Side-chain substitutions in a nanobody against a bacterial DUF86 domain-containing protein

Target DUF86 domain-containing protein: MRPKRTPRTLEQIGDAASFVLSVTEGKTLADYAADRLLRQAVERNLEIIGEAVGRLGRDAPETVSRLSEHERIMAFRNVLIHGYDLVDDELVWDTIKTKLPVLLSEVDALLKERSR

Starting nanobody: QVQLQESGGGLVQPGSSLRLSCAASGFTFEYSQMHWVRQAPGKGPEWVSIIRSRDGSANYATSVKGRFSISRDNPSKTLYLQMNSLRPEDSAVYYCARIQGFFTDPYSVDSLAYRGQGTQVTVSS

Backbone model:
């Protein structure tokens, strides 16, 4: 029997990923790098995603294994928390453009499986 | 396609200076932090220096601090390493590098990727 918290954790990941994609839509890396408020909002939500993926790994390992980049996502959160002076804006932007859409798609699929 | 091309190495006497260059393309250079790494024959790679994109700040390995200076020119997408007071132990192939993917520990050479062919620096009398 899966824990009650797994669907809520998946919803948290999806919400944070959707927010980052929404606030960065139509922007460039130059826009992102110049906007401290945007950078801080994005970085905060990437931390939320990394923590939530970590919780899935503890509570539902078979579910987390279906998130194709889960280990990388958890490791990135650690860099954001403990190495903020080492954050590479190009790497963050690449994550937003190439990894977050895949993550959101995977989370949405997992939530659909649980609803029916 | 990411490309890095190092140049400026050579054979010099102890106490000499050299300036290495790294031409970068295929990524947004000005928003990337950049590194120098070196590898002497029969030894593992050694991290040398970092320059950050956000504030241009730099850090150096203890073995080169005070002698080497990293800099960048964002319009030309070029990274530099000014090496002064060269010693025989500085002899190595020098590579420029950038962070590899999500798993970033920029002080670990294992976290660095996209090195070019390197440029040989040989310091001998």
């Amino acid at each position: 029997m899966r824990p009650k918290r797994t669907p809520r954790t998946l919803e948290q990941i999806g919400d944070a990923a959707s927010f980052v994609l929404s606030v960065t839509e139509g922007k460039t890396l130059a826009d992102y790098a110049a906007d401290r408020l945007l950078r801080q909002a994005v970085e905060r939500n990437l931390e939320i995603i990394g923590e939530a993926v970590g919780r899935l790994g503890r509570d539902a390992p078979e579910t987390v294994s279906r998130l194709s980049e889960h280990e990388r996502i958890m490791a990135f959160r650690n860099v954001l928390i403990h190495g903020y002076d080492l954050v590479d804006d190009e790497l963050v932007w690449d994550t937003i453009k190439t990894k977050l859409p895949v993550l959101l798609s995977e989370v949405d699929a997992l939530l659909k499986e649980r609803s029916r | 396609q990411v490309q890095l091309q190092e140049s400026g190495g050579g054979l010099v006497q102890p106490g000499s200076s050299l300036r290495l260059s790294c031409a970068a393309s295929g990524f947004t250079f000005e928003y990337s932090q950049m590194h120098w790494v070196r590898q002497a024959p029969g030894k593992g790679p050694e991290w040398v220096s970092i320059i950050r994109s956000r504030d241009g700040s730099a850090n150096y390995a203890t073995s080169v601090k005070g002698r080497f200076s990293i800099s960048r020119d964002n319009p030309s997408k070029t990274l530099y390493l000014q090496m002064n007071s060269l010693r025989p132990e500085d002899s190595a192939v020098y590579y420029c590098a950038r962070i590899q993917g999500f798993f970033t520990d920029p002080y670990s050479v294992d976290s660095l990727a996209y090195r070019g062919q390197g440029t040989q620096v040989t310091v001998s009398s």

The site was mostly helical, mixing hydrophobic target residues (Leu29, Phe76, Val79, Leu86, Leu91) with acids (Asp85, Asp88, Asp89, Glu90) and the basic Arg39 and Arg72. All structures and outcomes were predicted computationally, without experimental confirmation. Numbering ran sequentially along each chain, following no antibody scheme. Each round altered the parent, the best design so far, beginning with a nanobody that could not be placed confidently on the target.

Round 1 put phenylalanine in place of Ser32 in the binder's CDR1 loop and leucine in place of Phe102 in CDR3, and scored below the parent. Neither design had a reliable pose, so contacts could not explain the difference.

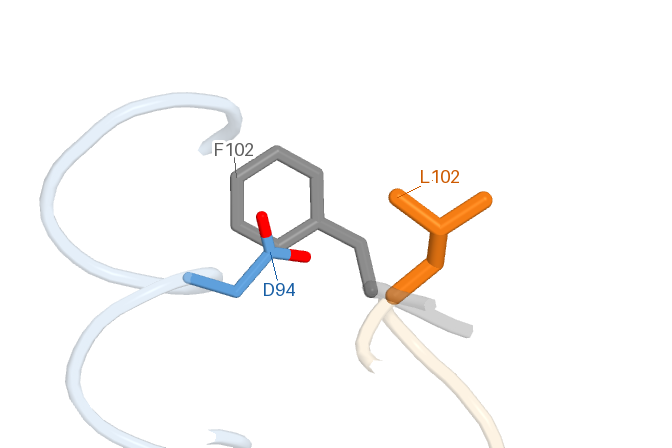
Leucine in place of Phe102 near target Asp94, with the old binder overlaid on the new pose (old side chain gray, new orange, target residues blue). These views use one predicted model apiece and draw its polar contacts as dashes; the text follows the consensus of the predictions, so the two can differ.

In round 2, glutamate in place of Gly101 in CDR3 was superior by the score and was carried forward. A credible pose emerged, with Glu101 lying against target Arg72 in a salt bridge. Glycine offered no side chain for this pairing, which plausibly anchored the loop.

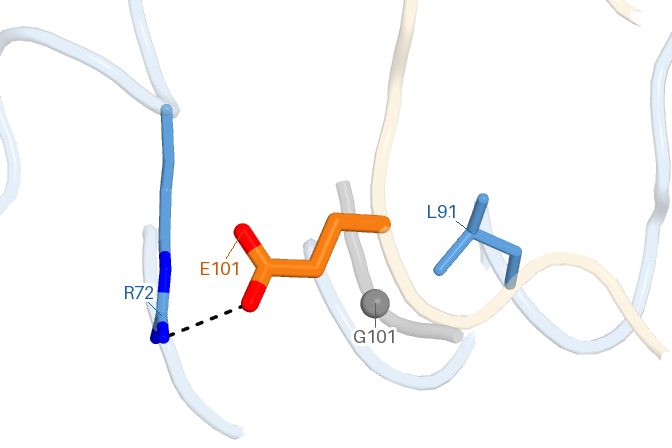
Glutamate in place of Gly101, with target Arg72 and Leu91.

Glycine in place of Tyr31 in CDR1, in round 3, was predicted to be harmful. The tyrosine had covered target Leu29, Ala30 and Ala33 and shared a backbone-to-backbone hydrogen bond with target Glu90. With glycine the pose became uncertain, perhaps through lost packing and a looser loop.

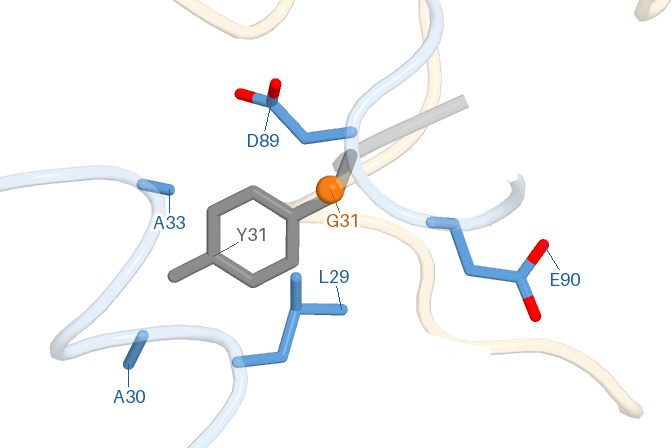
Glycine in place of Tyr31, with target Leu29, Ala30, Ala33 and Glu90.

Round 4 combined methionine in place of Gln33 (CDR1) with threonine in place of Phe103 (CDR3) and scored about level with the parent, which was retained. Methionine lost a hydrogen bond to the backbone of target Leu86 but still packed against it and Asp88. Both residues at binder position 103 only grazed the target, which may explain the tolerance there.

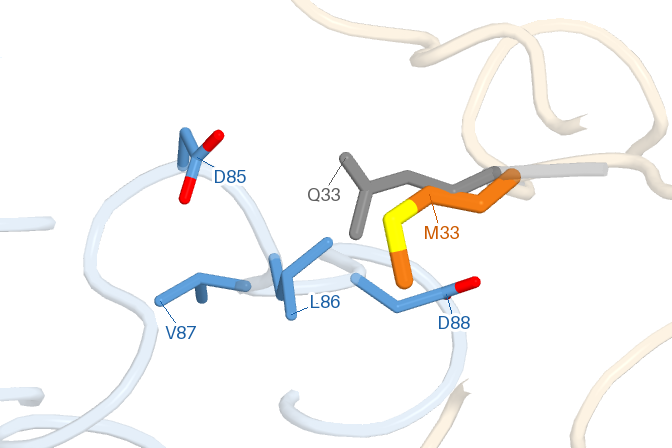
Methionine in place of Gln33, with target Leu86 and Asp88.

With leucine in place of Glu101, round 5 was inferior by the score. Leucine could not form the salt bridge to target Arg72, and no dependable pose remained, suggesting that bulk could not replace charge.

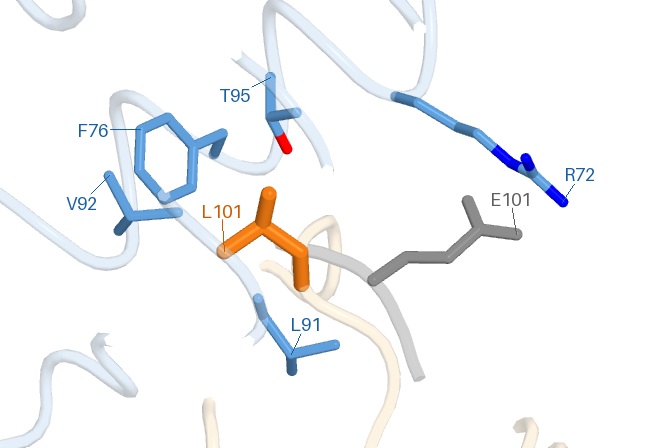
Leucine in place of Glu101, with target Arg72, Phe76 and Leu91.

Round 6 introduced asparagine in place of Thr28 (CDR1) and arginine in place of Thr104 (CDR3), scored above the parent and replaced it. Asn28 stayed against target Leu29 and added packing and a hydrogen bond with target Glu90, which binder Tyr31 now also leaned on. Arg104 kept a backbone hydrogen bond to target His82 and reached the neighbouring Ile81. Either substitution could have supplied the gain.

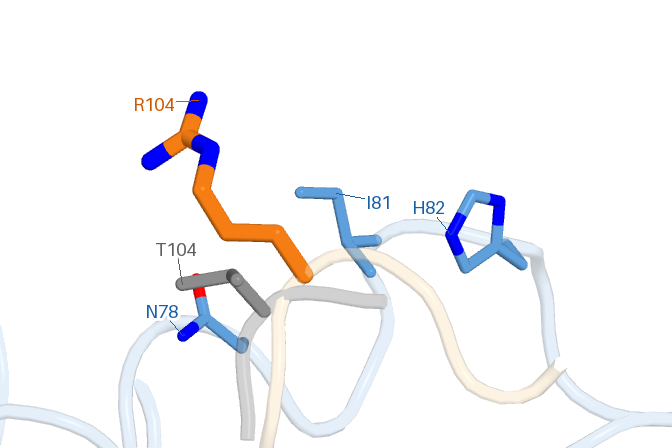
Arginine in place of Thr104, with target Asn78, Ile81 and His82.

Tryptophan in place of Phe102, in round 7, was expected to reduce affinity. Phenylalanine had nestled among target Ala75, Phe76, Val79, Leu91, Val92 and Thr95, whereas tryptophan kept only Phe76, Val79 and Leu91. Binder Arg52, Arg54 and Arg104 also lost packing, as though the larger ring fitted this hydrophobic patch poorly and shifted the nanobody.

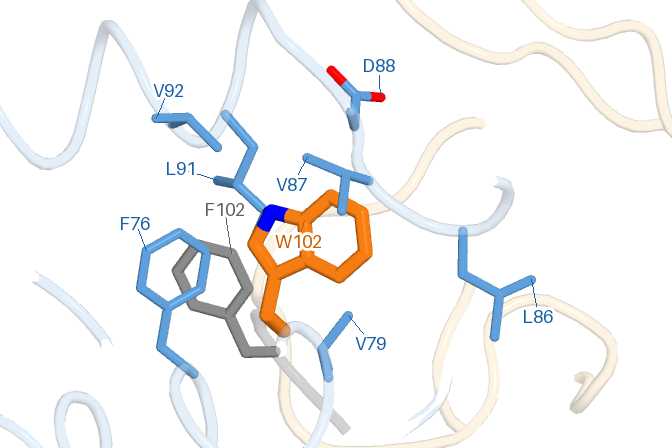
Tryptophan in place of Phe102, with target Phe76, Val79 and Leu91.

Round 8 paired glycine in place of Arg54 (CDR2) with leucine in place of Glu101 and scored far below the parent. Despite lying against the like-charged target Arg39, Arg54 had formed salt bridges with target Glu43 and Asp89 and a hydrogen bond to the backbone of target Tyr84. Stripped of both charged side chains, the variant had no trustworthy pose. The drop exceeded that for Leu101 alone, suggesting that Arg54 mattered too.

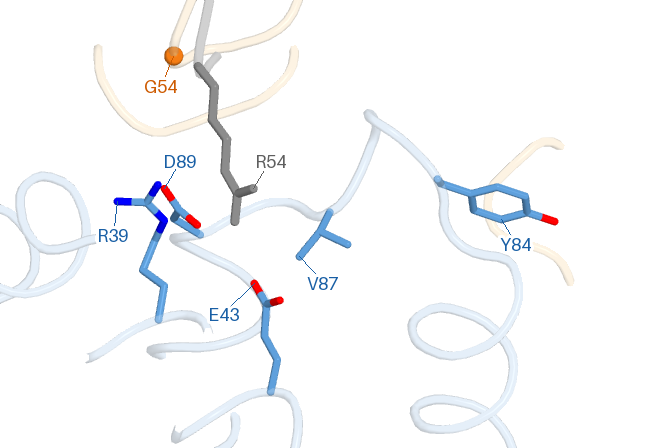
Glycine in place of Arg54, with target Arg39, Glu43 and Asp89.

In round 9, tryptophan in place of Tyr107 in CDR3 was inferior by the score. The new ring rested on target His82 instead of Leu86, and binder Arg52 lost its salt bridge to target Asp85. The extra bulk may have disturbed neighbouring contacts.

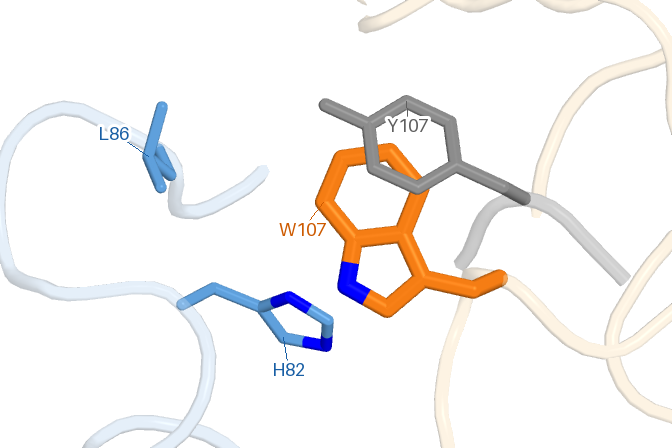
Tryptophan in place of Tyr107, with target His82 and Leu86.

Round 10, glycine in place of Pro106 in CDR3, was predicted to be harmful. Proline had packed against target His82, which glycine merely brushed. Binder Arg104 lost its contacts with target Ile81 and His82, and binder Tyr31 its packing against target Glu90. Proline's rigid ring probably helped to shape the loop.

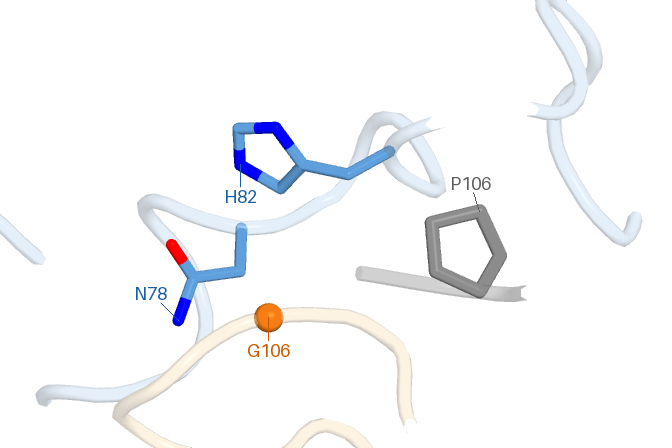
Glycine in place of Pro106 near target Asn78 and His82, with the old binder overlaid on the new pose.

Lysine in place of Tyr31 and leucine in place of Ile50 (CDR2) left round 11 scoring far below the parent. The variant could not be positioned reliably. Ile50 had only skimmed target Leu86, so a charge beside the nonpolar target Leu29, Ala30 and Ala33 seemed the likelier cause, though neither substitution was tested alone.

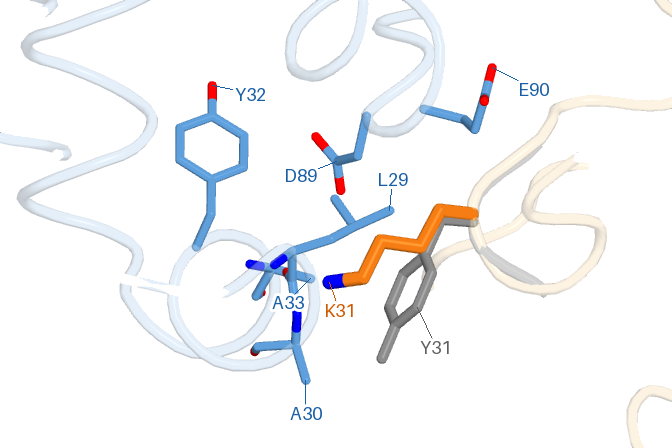
Lysine in place of Tyr31 near target Leu29, Ala30 and Ala33, with the variant overlaid on the parent's pose.

Round 12 used asparagine in place of Gln33 and leucine in place of Phe102, a pair predicted to be harmless but not carried forward. Asn33 held on to target Asp88 while giving up Leu86 and Val87. Leu102 covered much of the hydrophobic patch but missed target Val92 and Thr95. New hydrogen bonds from binder Ser32 and the Asn28 backbone to target Glu90 may have offset the losses.

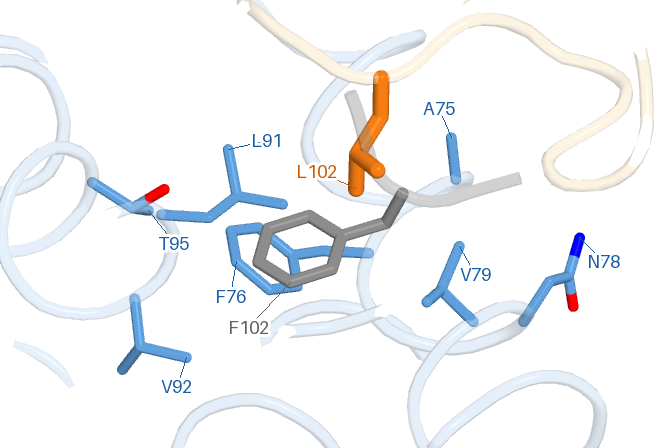
Leucine in place of Phe102, with target Phe76, Val79, Val92 and Thr95.

In round 13, histidine in place of Arg98 (CDR3) with leucine in place of Glu101 was expected to reduce affinity sharply. The old residues had formed salt bridges with target Glu90 and Arg72, respectively. Removing both charges plausibly explained why no convincing pose was found.

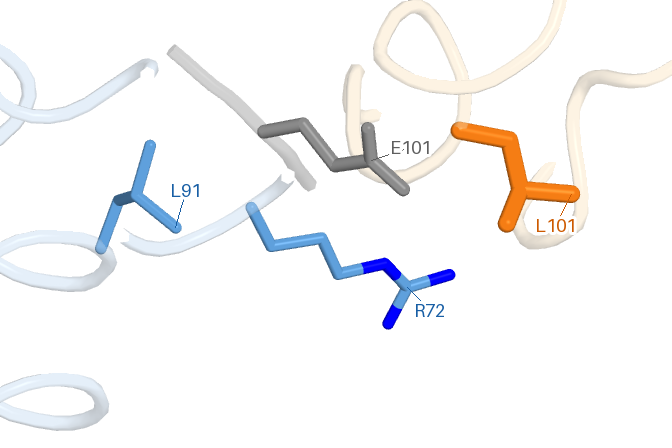
Leucine in place of Glu101 near target Arg72 and Leu91, with the variant overlaid on the parent's pose.

Round 14 put tryptophan in place of Tyr31 and tyrosine in place of Gln33, and was far inferior by the score. The parent's residues had fitted against the target around Leu29 and from Leu86 to Asp88, whereas the variant's placement was uncertain. Either larger side chain might have crowded CDR1.

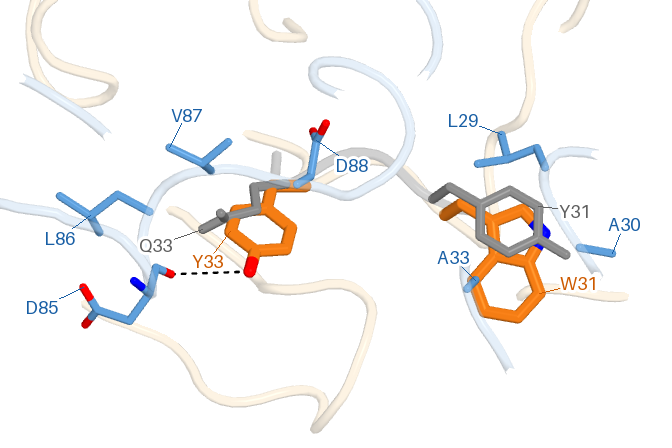
Tryptophan in place of Tyr31 and tyrosine in place of Gln33, with target Leu29, Leu86 and Asp88.

Asparagine in place of Gln33, alone in round 15, was expected to enhance affinity and gave the new parent. The shorter amide kept a hydrogen bond to the backbone of target Leu86 and the contacts with target Asp88, but lost the bond to Val87. Binder Phe102 gained target Leu80, and the Arg104 backbone bonded to target Asn78, although binder Arg98 lost its salt bridge. These mixed changes did not clearly explain the gain, but the result implied that Leu102 had cancelled a benefit in round 12.

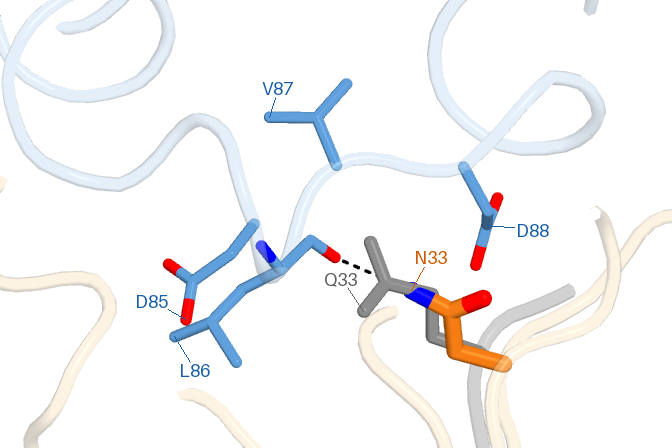
Asparagine in place of Gln33, with target Leu86, Val87 and Asp88.

Round 16, with methionine in place of Tyr31, scored far below the parent. Methionine still touched target Leu29, Ala30 and Ala33, but the backbone bond to target Glu90 disappeared, as did hydrogen bonds from binder Asn28 to Glu90 and from binder Tyr107 to target Asp85. Tyrosine's shape apparently helped to position the loop.

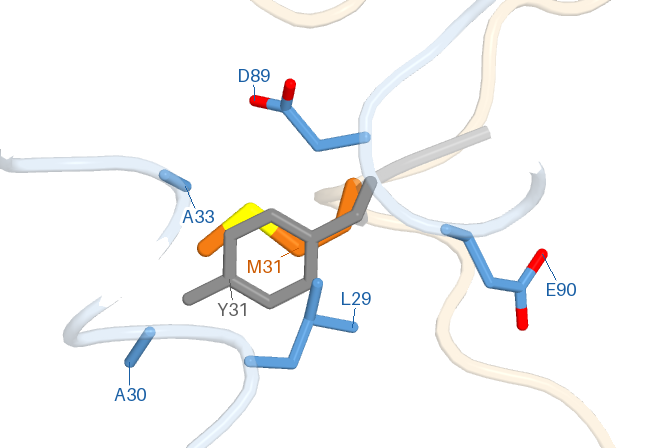
Methionine in place of Tyr31, with target Leu29, Ala33 and Glu90.

In round 17, valine in place of Glu101 together with tyrosine in place of Phe103 was predicted to be very harmful. Valine touched target Arg72 without a salt bridge, Tyr103 made no lasting contact, and binder Phe102 slipped off target Phe76 and Leu80. The lost charge fitted earlier results, but tyrosine may have shared responsibility.

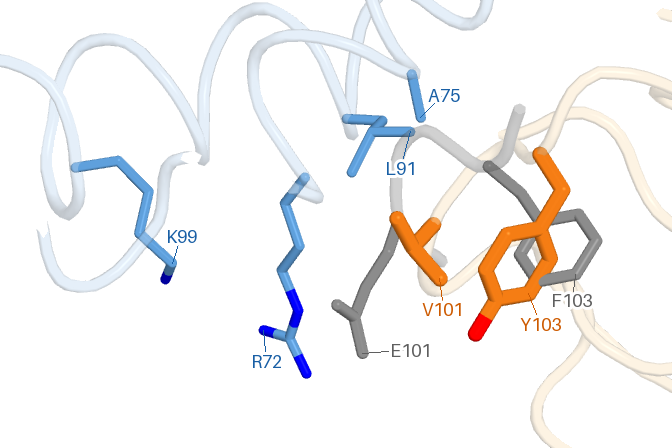
Valine in place of Glu101 and tyrosine in place of Phe103, with target Arg72 and Ala75.

Aspartate in place of Asn33 and lysine in place of Arg104 made round 18 far inferior by the score. Asp33 set a negative charge beside target Asp88 and lost the hydrogen bond to target Leu86. Lys104 held no consistent contact, and binder Arg52 lost its salt bridge to target Asp85. Repulsion was a plausible cause, though the substitutions were not separated.

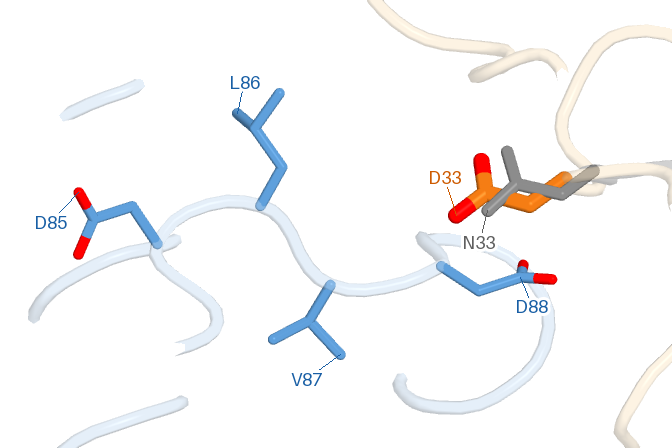
Aspartate in place of Asn33, with target Asp85, Leu86 and Asp88.

The best design came from round 15 and carried Asn28, Asn33, Glu101 and Arg104. It scored far above the start, with moderate confidence in its predicted interface.

Its sequence: QVQLQESGGGLVQPGSSLRLSCAASGFNFEYSNMHWVRQAPGKGPEWVSIIRSRDGSANYATSVKGRFSISRDNPSKTLYLQMNSLRPEDSAVYYCARIQEFFRDPYSVDSLAYRGQGTQVTVSS

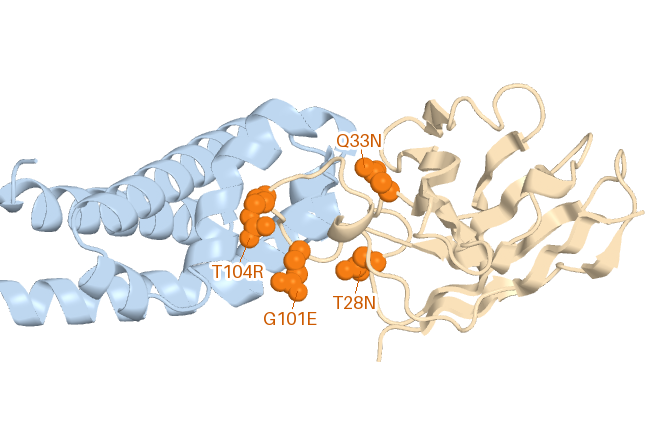
The final complex, with the target pale blue, the binder pale orange and side chains differing from the start as orange spheres.

Overall, the predictions favored a binder with tyrosine at position 31 against target Leu29, Ala30 and Ala33, and phenylalanine at 102 on the hydrophobic patch around target Phe76, Val79 and Leu91. Around these rings they favored complementary charges: glutamate at 101 for target Arg72, and arginines at 52 and 54 for target Asp85 and Asp89. A short neutral amide suited binder position 33, proline 106 and tyrosine 107, while Asn28 and Arg104 were supported only as a pair. The predictions argued against tryptophan at 102 or 107, glycine at 106, replacing Tyr31, removing the charge at 101 and, less certainly, placing an acid beside target Asp88.